A nanobody against an EAL domain protein, one variant at a time

The target is an EAL domain-containing protein from Chromobacteriaceae, and the sequence here may represent just one of its domains. The site combines helices near the C-terminus, the tail beyond them, and neighboring strands and loops.

Target sequence: MHYQPQLDCRSGRVIGAEALMRWNSSALGRWVSPADFIPLAERDGFIVELGDWSMAHVMRTLRAWQDAGCLPAGFKMAINLSARQLTPALPARVACLLGETGIAPSLIELEITESYFSPDMAAMADIARQLRRLGLRLAIDDFGTGYSILAHLRHIPANTVKIDRGLTRKVLSVARDHIIMRNLIRMIRDLGMQSVCEGVETAEELAALREMGADAWQGFLSTPAVSAEEFIGFLALAPLKRAG

Starting nanobody: QVQLQESGGGLVQAGGSLRLSCAASGRIFSDANIGWYRQAPGKEREFVATIREDGGTFYADSVKGRFTISRDNAKNTVYLQMNSLKPEDTAVYYCAAGTRREDPQYNIFLITFYWGQGTQVTVSS

Modelled complex:
Amino acid sequence: MHYQPQLDCRSGRVIGAEALMRWNSSALGRWVSPADFIPLAERDGFIVELGDWSMAHVMRTLRAWQDAGCLPAGFKMAINLSARQLTPALPARVACLLGETGIAPSLIELEITESYFSPDMAAMADIARQLRRLGLRLAIDDFGTGYSILAHLRHIPANTVKIDRGLTRKVLSVARDHIIMRNLIRMIRDLGMQSVCEGVETAEELAALREMGADAWQGFLSTPAVSAEEFIGFLALAPLKRAG
Amino acid sequence: QVQLQESGGGLVQAGGSLRLSCAASGRIFSDANIGWYRQAPGKEREFVATIREDGGTFYADSVKGRFTISRDNAKNTVYLQMNSLKPEDTAVYYCAAGTRREDPQYNIFLITFYWGQGTQVTVSS
């Protein structure tokens, strides 16, 4: 697992991280992209076992970071959730892991992709409500890549909407995308949710998103995703000034 | 124009000791958390120790009880005292600093990291 920081657009402080699967294939002698291995794992049904393992691993890692005393106040860890994992059994499994690790549920944000919300919206919304009752946070991920988005925003009790890098990349250069981004960020806020802009690579992009009222960002302007051993040092080096 | 300069690396027998120094120039020292990372051949860089601007310290589990980080504000220097060295401690050791700075061009805040060039520590068995 590798980790990428999420930062507050106004203060510049670290407010969380996203946990990202990485596969170092000894057979291929290289790292394998999630874009290559996640679709294969989903096709074979292995994604459920892999997803459960990664969730447990991330939660144990998060406990170790908490015990080291380096987590900022209000920190959240975003964990990607595959479609096949969103079953009626998931809330009980998450509750079990929370009990085993002893971490506060509010440290965990489960990310659900927009395209996952297929024909049984009511069942998915019910599972999402059960996760929220456990105290977890929920995010809608890959926002702006797919079909009808408004139904998802109306029915899923999410805390966060993550805006895809494709829209961020064009925010300075394409007037239509600039307008879409500004209004999307406003709509997210008016619905009582937080926005996280992905793929921020330049200070100019960040300044524009801050002007629009975006809440948080992640991208190469801060750092790519790094190992747990490197990321704990990032947390330890980052200024942890408290609200004054 | 911030520079971090490591010194004190070298060859040492297992069970021995070394002291690494990191001298900071410019304004970085007073506002920064300063620490040490290491990277062994073929491995990813890993955290070793950090001393915060307020004096708080953090250590990786692999070095707790053996390594001590300290700072001398009068000399703008951070020290890493490494005792009971093991062959597994062999690596290039990097000094690093983290600071929060306002970008004056865009009026935004960024966390900026500065890195030294590294110093080799070799622990023979």

Residues are numbered sequentially along each chain, without an antibody numbering scheme. The nanobody's framework and its loops CDR1 and CDR2 gather around target residues 229 to 240, while CDR3 also reaches the helix at target Ala203 and the turn at target Ser11. Every structure and binding outcome here is a computer prediction, with nothing measured. Each variant is built from and compared with the best design so far, called the reference.

Binder Ala96, in CDR3, only grazes target Leu237. Would trading the reference for the Ala96Leu variant improve binding? No, the prediction is a setback. The variant cannot be placed reliably on the target, so its contacts are unknown, but leucine may need more room than this position offers.

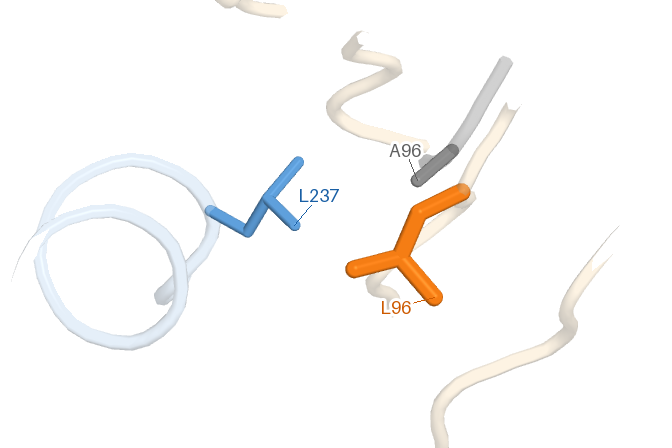
Ala96Leu beside target Leu237, with the old side chain in gray, the new one in orange and the target in blue. In every panel, a dashed line is a polar contact in that particular model; the discussion ignores those that don't recur across predictions.

Further along CDR3, Leu110 rests against target Leu221, and Ile111 against target Leu7, Gly12 and Pro239. In what direction, if any, would Leu110Thr/Ile111Val move binding? Predicted binding moves downward, and no dependable complex emerges. Both substitutions take nonpolar surface away from a hydrophobic patch, a plausible cause, though their effects cannot be separated.

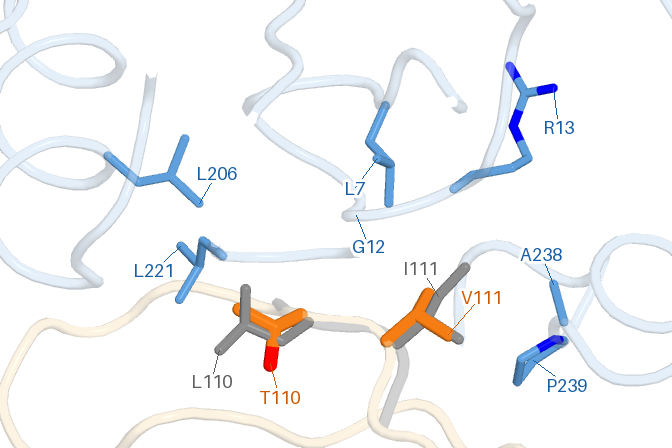
Leu110Thr/Ile111Val with target residues including Leu7, Gly12, Leu221 and Pro239.

Gly98 of CDR3 lies just within reach of target Leu237 and Pro239. Does Gly98Asp help, hurt or make no difference? It hurts predicted binding badly, leaving the binder's placement uncertain. Glycine has no side chain, and aspartate probably forces both bulk and charge into a tight, nonpolar space.

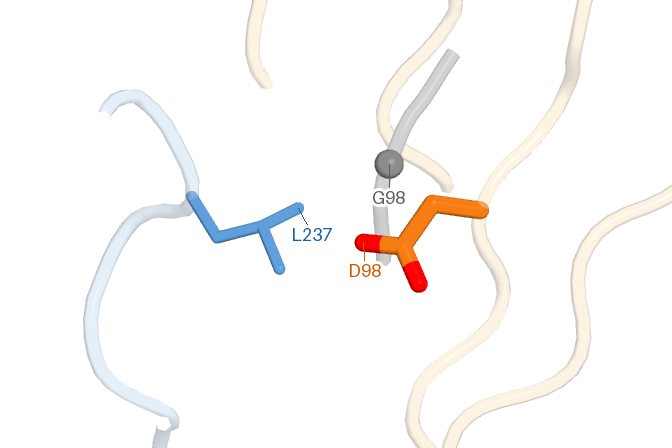
Gly98Asp beside target Leu237.

Asp103 of CDR3 brushes target Ala203. Imagine a binder that differs from the reference only by Asp103Met: how would its affinity compare? The expected affinity is roughly unchanged. Methionine does settle against Ala203, but this small contact apparently adds little, and the reference keeps its aspartate.

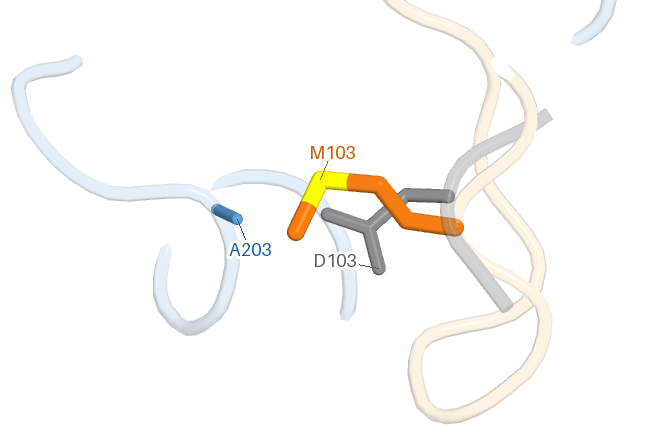
Asp103Met beside target Ala203.

On the same target helix, Ala203, Leu206 and Ala207 cradle binder Ile108. Could Ile108Thr give a tighter hold? No, the modelled hold is looser, with no trustworthy arrangement to inspect. Threonine is smaller and carries a hydroxyl, so it likely covers this greasy surface less well.

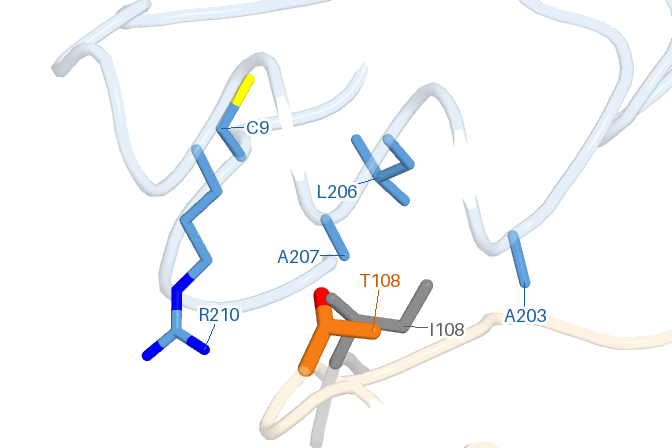
Ile108Thr with target residues including Ala203, Leu206 and Ala207.

Ile34 in CDR1 makes glancing contact with target Leu237, while Phe109 in CDR3 leans on target Ser11. Is there any binding penalty from Ile34Leu/Phe109Tyr? None is predicted, and no bonus either. The new residues keep those contacts. Elsewhere, gains and losses seem to cancel: binder Glu44, for instance, gains a hydrogen bond to target Ser227, while binder Phe47 loses its backbone bond to target Glu229. Neither substitution is retained from this variant.

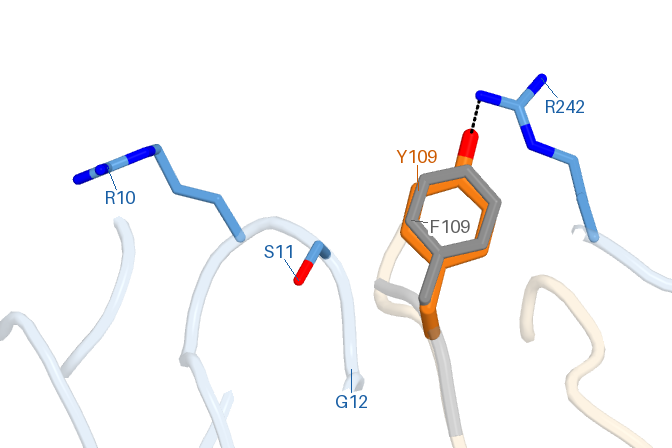
Phe109Tyr with target Arg10, Ser11, Gly12 and Arg242.

Asn33 of CDR1 hydrogen-bonds to the backbone of target Leu237 and Ala238, and binder Ala96 skims that same leucine. Would the Asn33Asp/Ala96Arg variant be an improvement on the reference? No, it is a computed setback, and its position on the target is unresolved. Aspartate lacks asparagine's hydrogen-bond donor, and arginine may crowd position 96 as leucine seemed to. Either could be responsible.

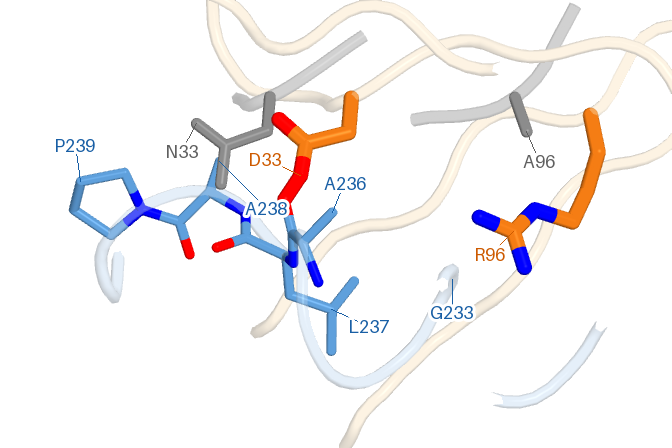
Asn33Asp/Ala96Arg with target residues including Gly233, Leu237 and Ala238.

Arg100 of CDR3 hydrogen-bonds to the backbone of target Ser11, touches target Pro239 and sits near the positive charge of target Arg13. Which way, if at all, would Arg100Ile move binding? Upward in the prediction, by a large margin. Isoleucine nestles against target Arg13, Pro239 and Arg242, and binder Leu110 gains contact with target Trp217. The bond to Ser11 goes, as do some framework hydrogen bonds, but replacing charge repulsion with nonpolar contact probably outweighs them. This variant becomes the reference.

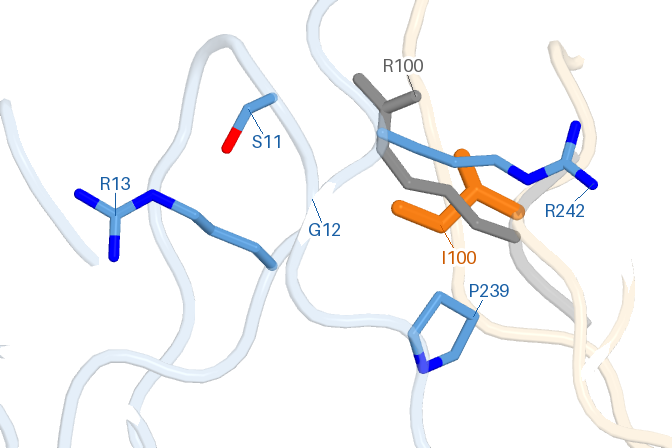
Arg100Ile with target Ser11, Gly12, Arg13, Pro239 and Arg242.

Ala32 in CDR1 has no consistent partner, whereas Phe113 in CDR3 lies against target Phe234 and Leu237. How should we rate Ala32Tyr/Phe113Thr: helpful, harmful or neutral? Neutral for predicted binding, so the reference stands. The tyrosine only brushes target Ala243, and the threonine hardly reaches Leu237. The contacts do not explain why losing the phenylalanine ring is tolerated.

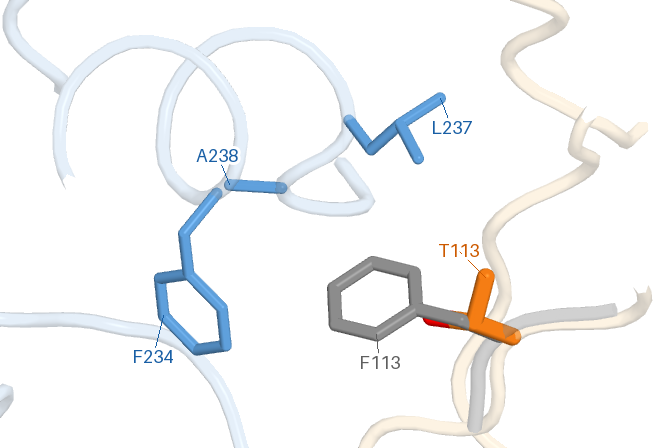
Phe113Thr with target Phe234, Leu237 and Ala238.

Return to binder Gly98, close to target Leu237 and Pro239, and binder Leu110, now against target Trp217 and Leu221. Picture the reference with only Gly98Ser/Leu110Phe changed: how would the affinities compare? The variant's predicted affinity is far lower, and no reliable complex forms in the model. Both residues grow, which suggests crowding at one position or both.

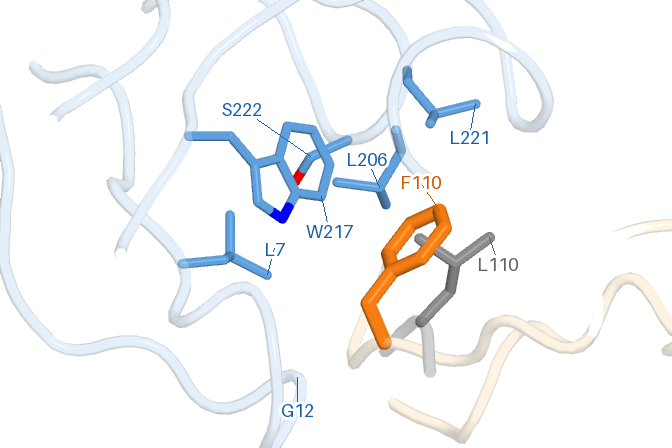
Leu110Phe with target residues including Leu7, Leu206, Trp217 and Leu221.

In CDR2, Thr50 touches target Ala236, and Phe58 covers target Ala68, Cys70 and Ala236. Could Thr50Val/Phe58Glu tighten the binder's grip? No, a looser grip is expected. Valine keeps the Ala236 contact, but glutamate merely skims target Ala68 and Gly69, and binder Arg52 loses its hydrogen bond to the backbone of target Leu235. A charge on this mostly nonpolar patch is a likely cost, although removing the threonine hydroxyl may also matter.

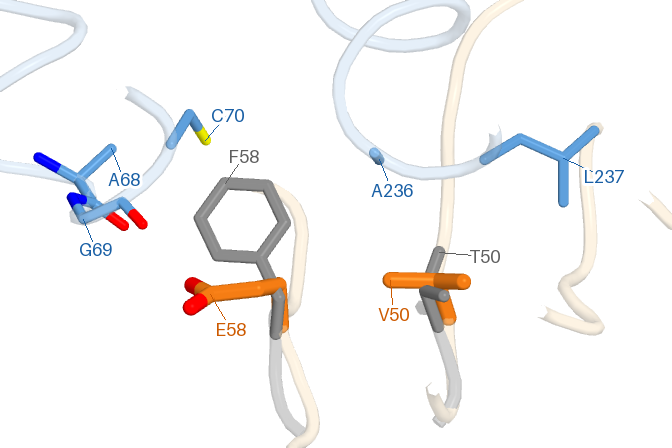
Thr50Val/Phe58Glu with target Ala68, Gly69, Cys70, Ala236 and Leu237.

Binder Arg52 itself hydrogen-bonds to the backbone of target Leu235, Ala236 and Ala238, and lies along target Ala236 and Leu240. Does Arg52Leu carry a binding penalty? Yes, a penalty is predicted. Leucine finds no lasting contact, and binder Asn33 loses its bond to target Leu237. The end of a helix exposes carbonyl oxygens, which probably suit arginine's long reach and hydrogen-bond donors. Leucine offers neither.

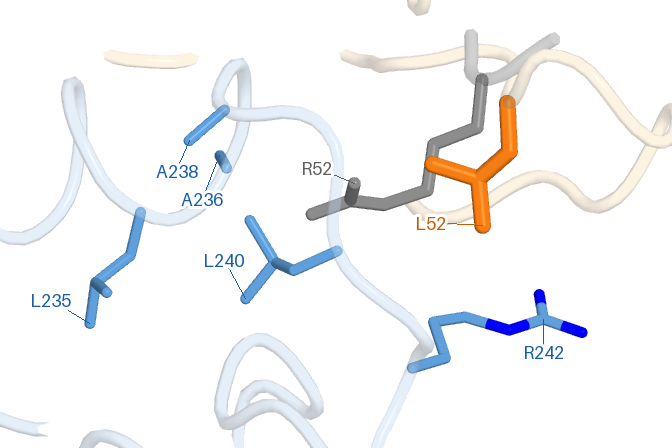
Arg52Leu with target residues including Leu235, Ala236, Ala238 and Leu240.

Glu53 of CDR2 just reaches target Lys241, and binder Phe109 now sits only lightly on target Arg10, Ser11 and Gly12. Would we gain by exchanging the reference for Glu53Asp/Phe109Pro? Yes, predicted binding improves, and both substitutions carry forward. Binder Asp53 and its neighbor Asp54 form salt bridges with target Arg242. Proline fits against Ser11 and Gly12, the backbone of binder Asn107 bonds to target Arg210, and binder Ile111 reaches target Ala238. Charge pairing and a stiffer CDR3 are both plausible reasons, but neither is tested alone.

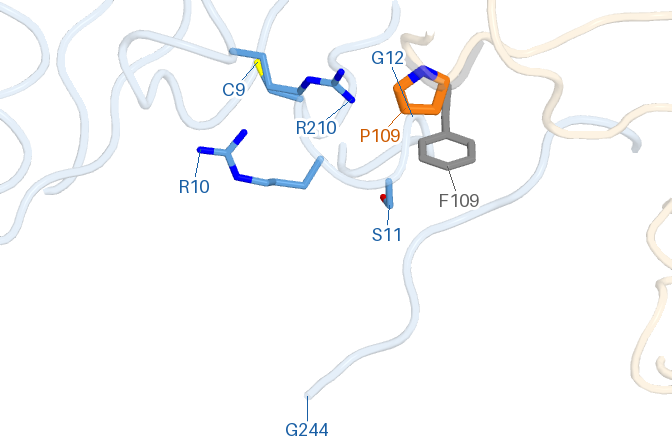
Phe109Pro with target residues including Arg10, Ser11, Gly12 and Arg210.

Binder Gly98 still grazes target Leu237 and Pro239. Where, if anywhere, would Gly98Ala take binding? Computed binding goes down. Alanine makes fuller contact with Leu237 and the framework gains polar contacts, yet binder Asp53 loses its salt bridge to target Arg242, and binder Ile100 and Ile111 part from target Gly12 and Ala238, respectively. Even a methyl group may be enough to nudge the loops out of position.

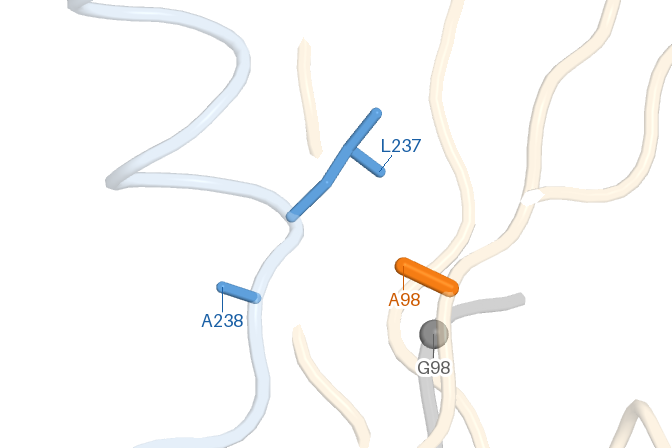
Gly98Ala with target Leu237 and Ala238.

Binder Ile34 lightly touches target Leu237, and binder Phe58 spreads over target Ala68, Gly69, Cys70 and Ala236. Is Ile34Leu/Phe58Val a help, a hindrance or neither? It helps predicted binding and becomes the reference. Leucine stays at the edge of Leu237, valine keeps only Cys70 and Ala236, and binder Glu44 moves near the like charge of target Glu230. These contacts do not account for the gain. Ile34Leu also appears in an earlier neutral pair, which hints at a role for valine, but the backgrounds differ and the credit remains shared.

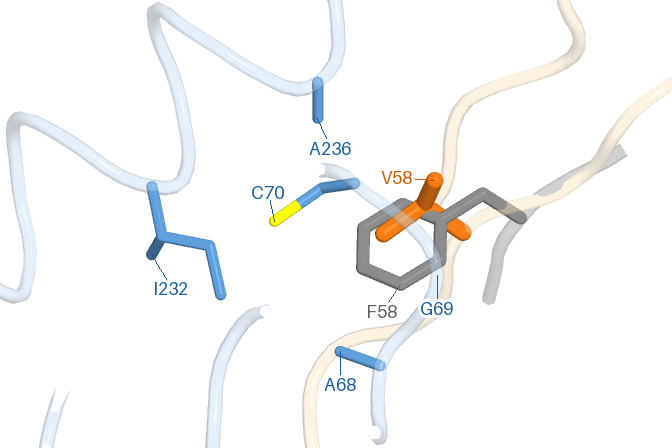
Phe58Val with target Ala68, Gly69, Cys70, Ile232 and Ala236.

The best design overall thus carries Ile34Leu/Glu53Asp/Phe58Val/Arg100Ile/Phe109Pro. It is predicted to bind far better than the starting nanobody, and its interface is modelled with confidence.

Final sequence: QVQLQESGGGLVQAGGSLRLSCAASGRIFSDANLGWYRQAPGKEREFVATIRDDGGTVYADSVKGRFTISRDNAKNTVYLQMNSLKPEDTAVYYCAAGTIREDPQYNIPLITFYWGQGTQVTVSS

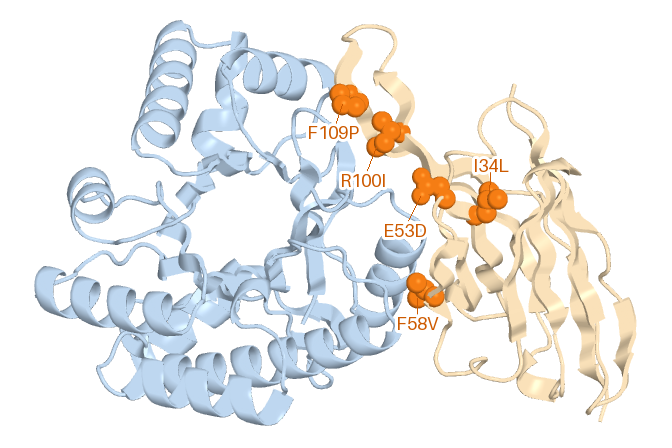
The whole final complex, with the target in pale blue, the binder in pale orange and the side chains that differ from the start as orange spheres.

What, then, does this target want from a binder? The predictions favor nonpolar CDR3 side chains: Ile100 beside target Arg13 and Pro239, Ile108 on the helix around target Leu206, and Leu110 and Ile111 against target Leu221 and Leu7. They favor hydrogen-bond donors facing the target backbone from Leu235 to Ala238, supplied by binder Arg52 and, on less direct evidence, Asn33. Binder Asp53, opposite target Arg242, is favored together with Pro109 on the target's Ser11 turn, as is binder Val58 together with Leu34.

The predictions argue against a positive charge at binder position 100, against added bulk at 96, and against polar replacements on the hydrophobic patches. Binder position 98 appears best left as glycine, since every variant that puts a side chain there is predicted to bind less well.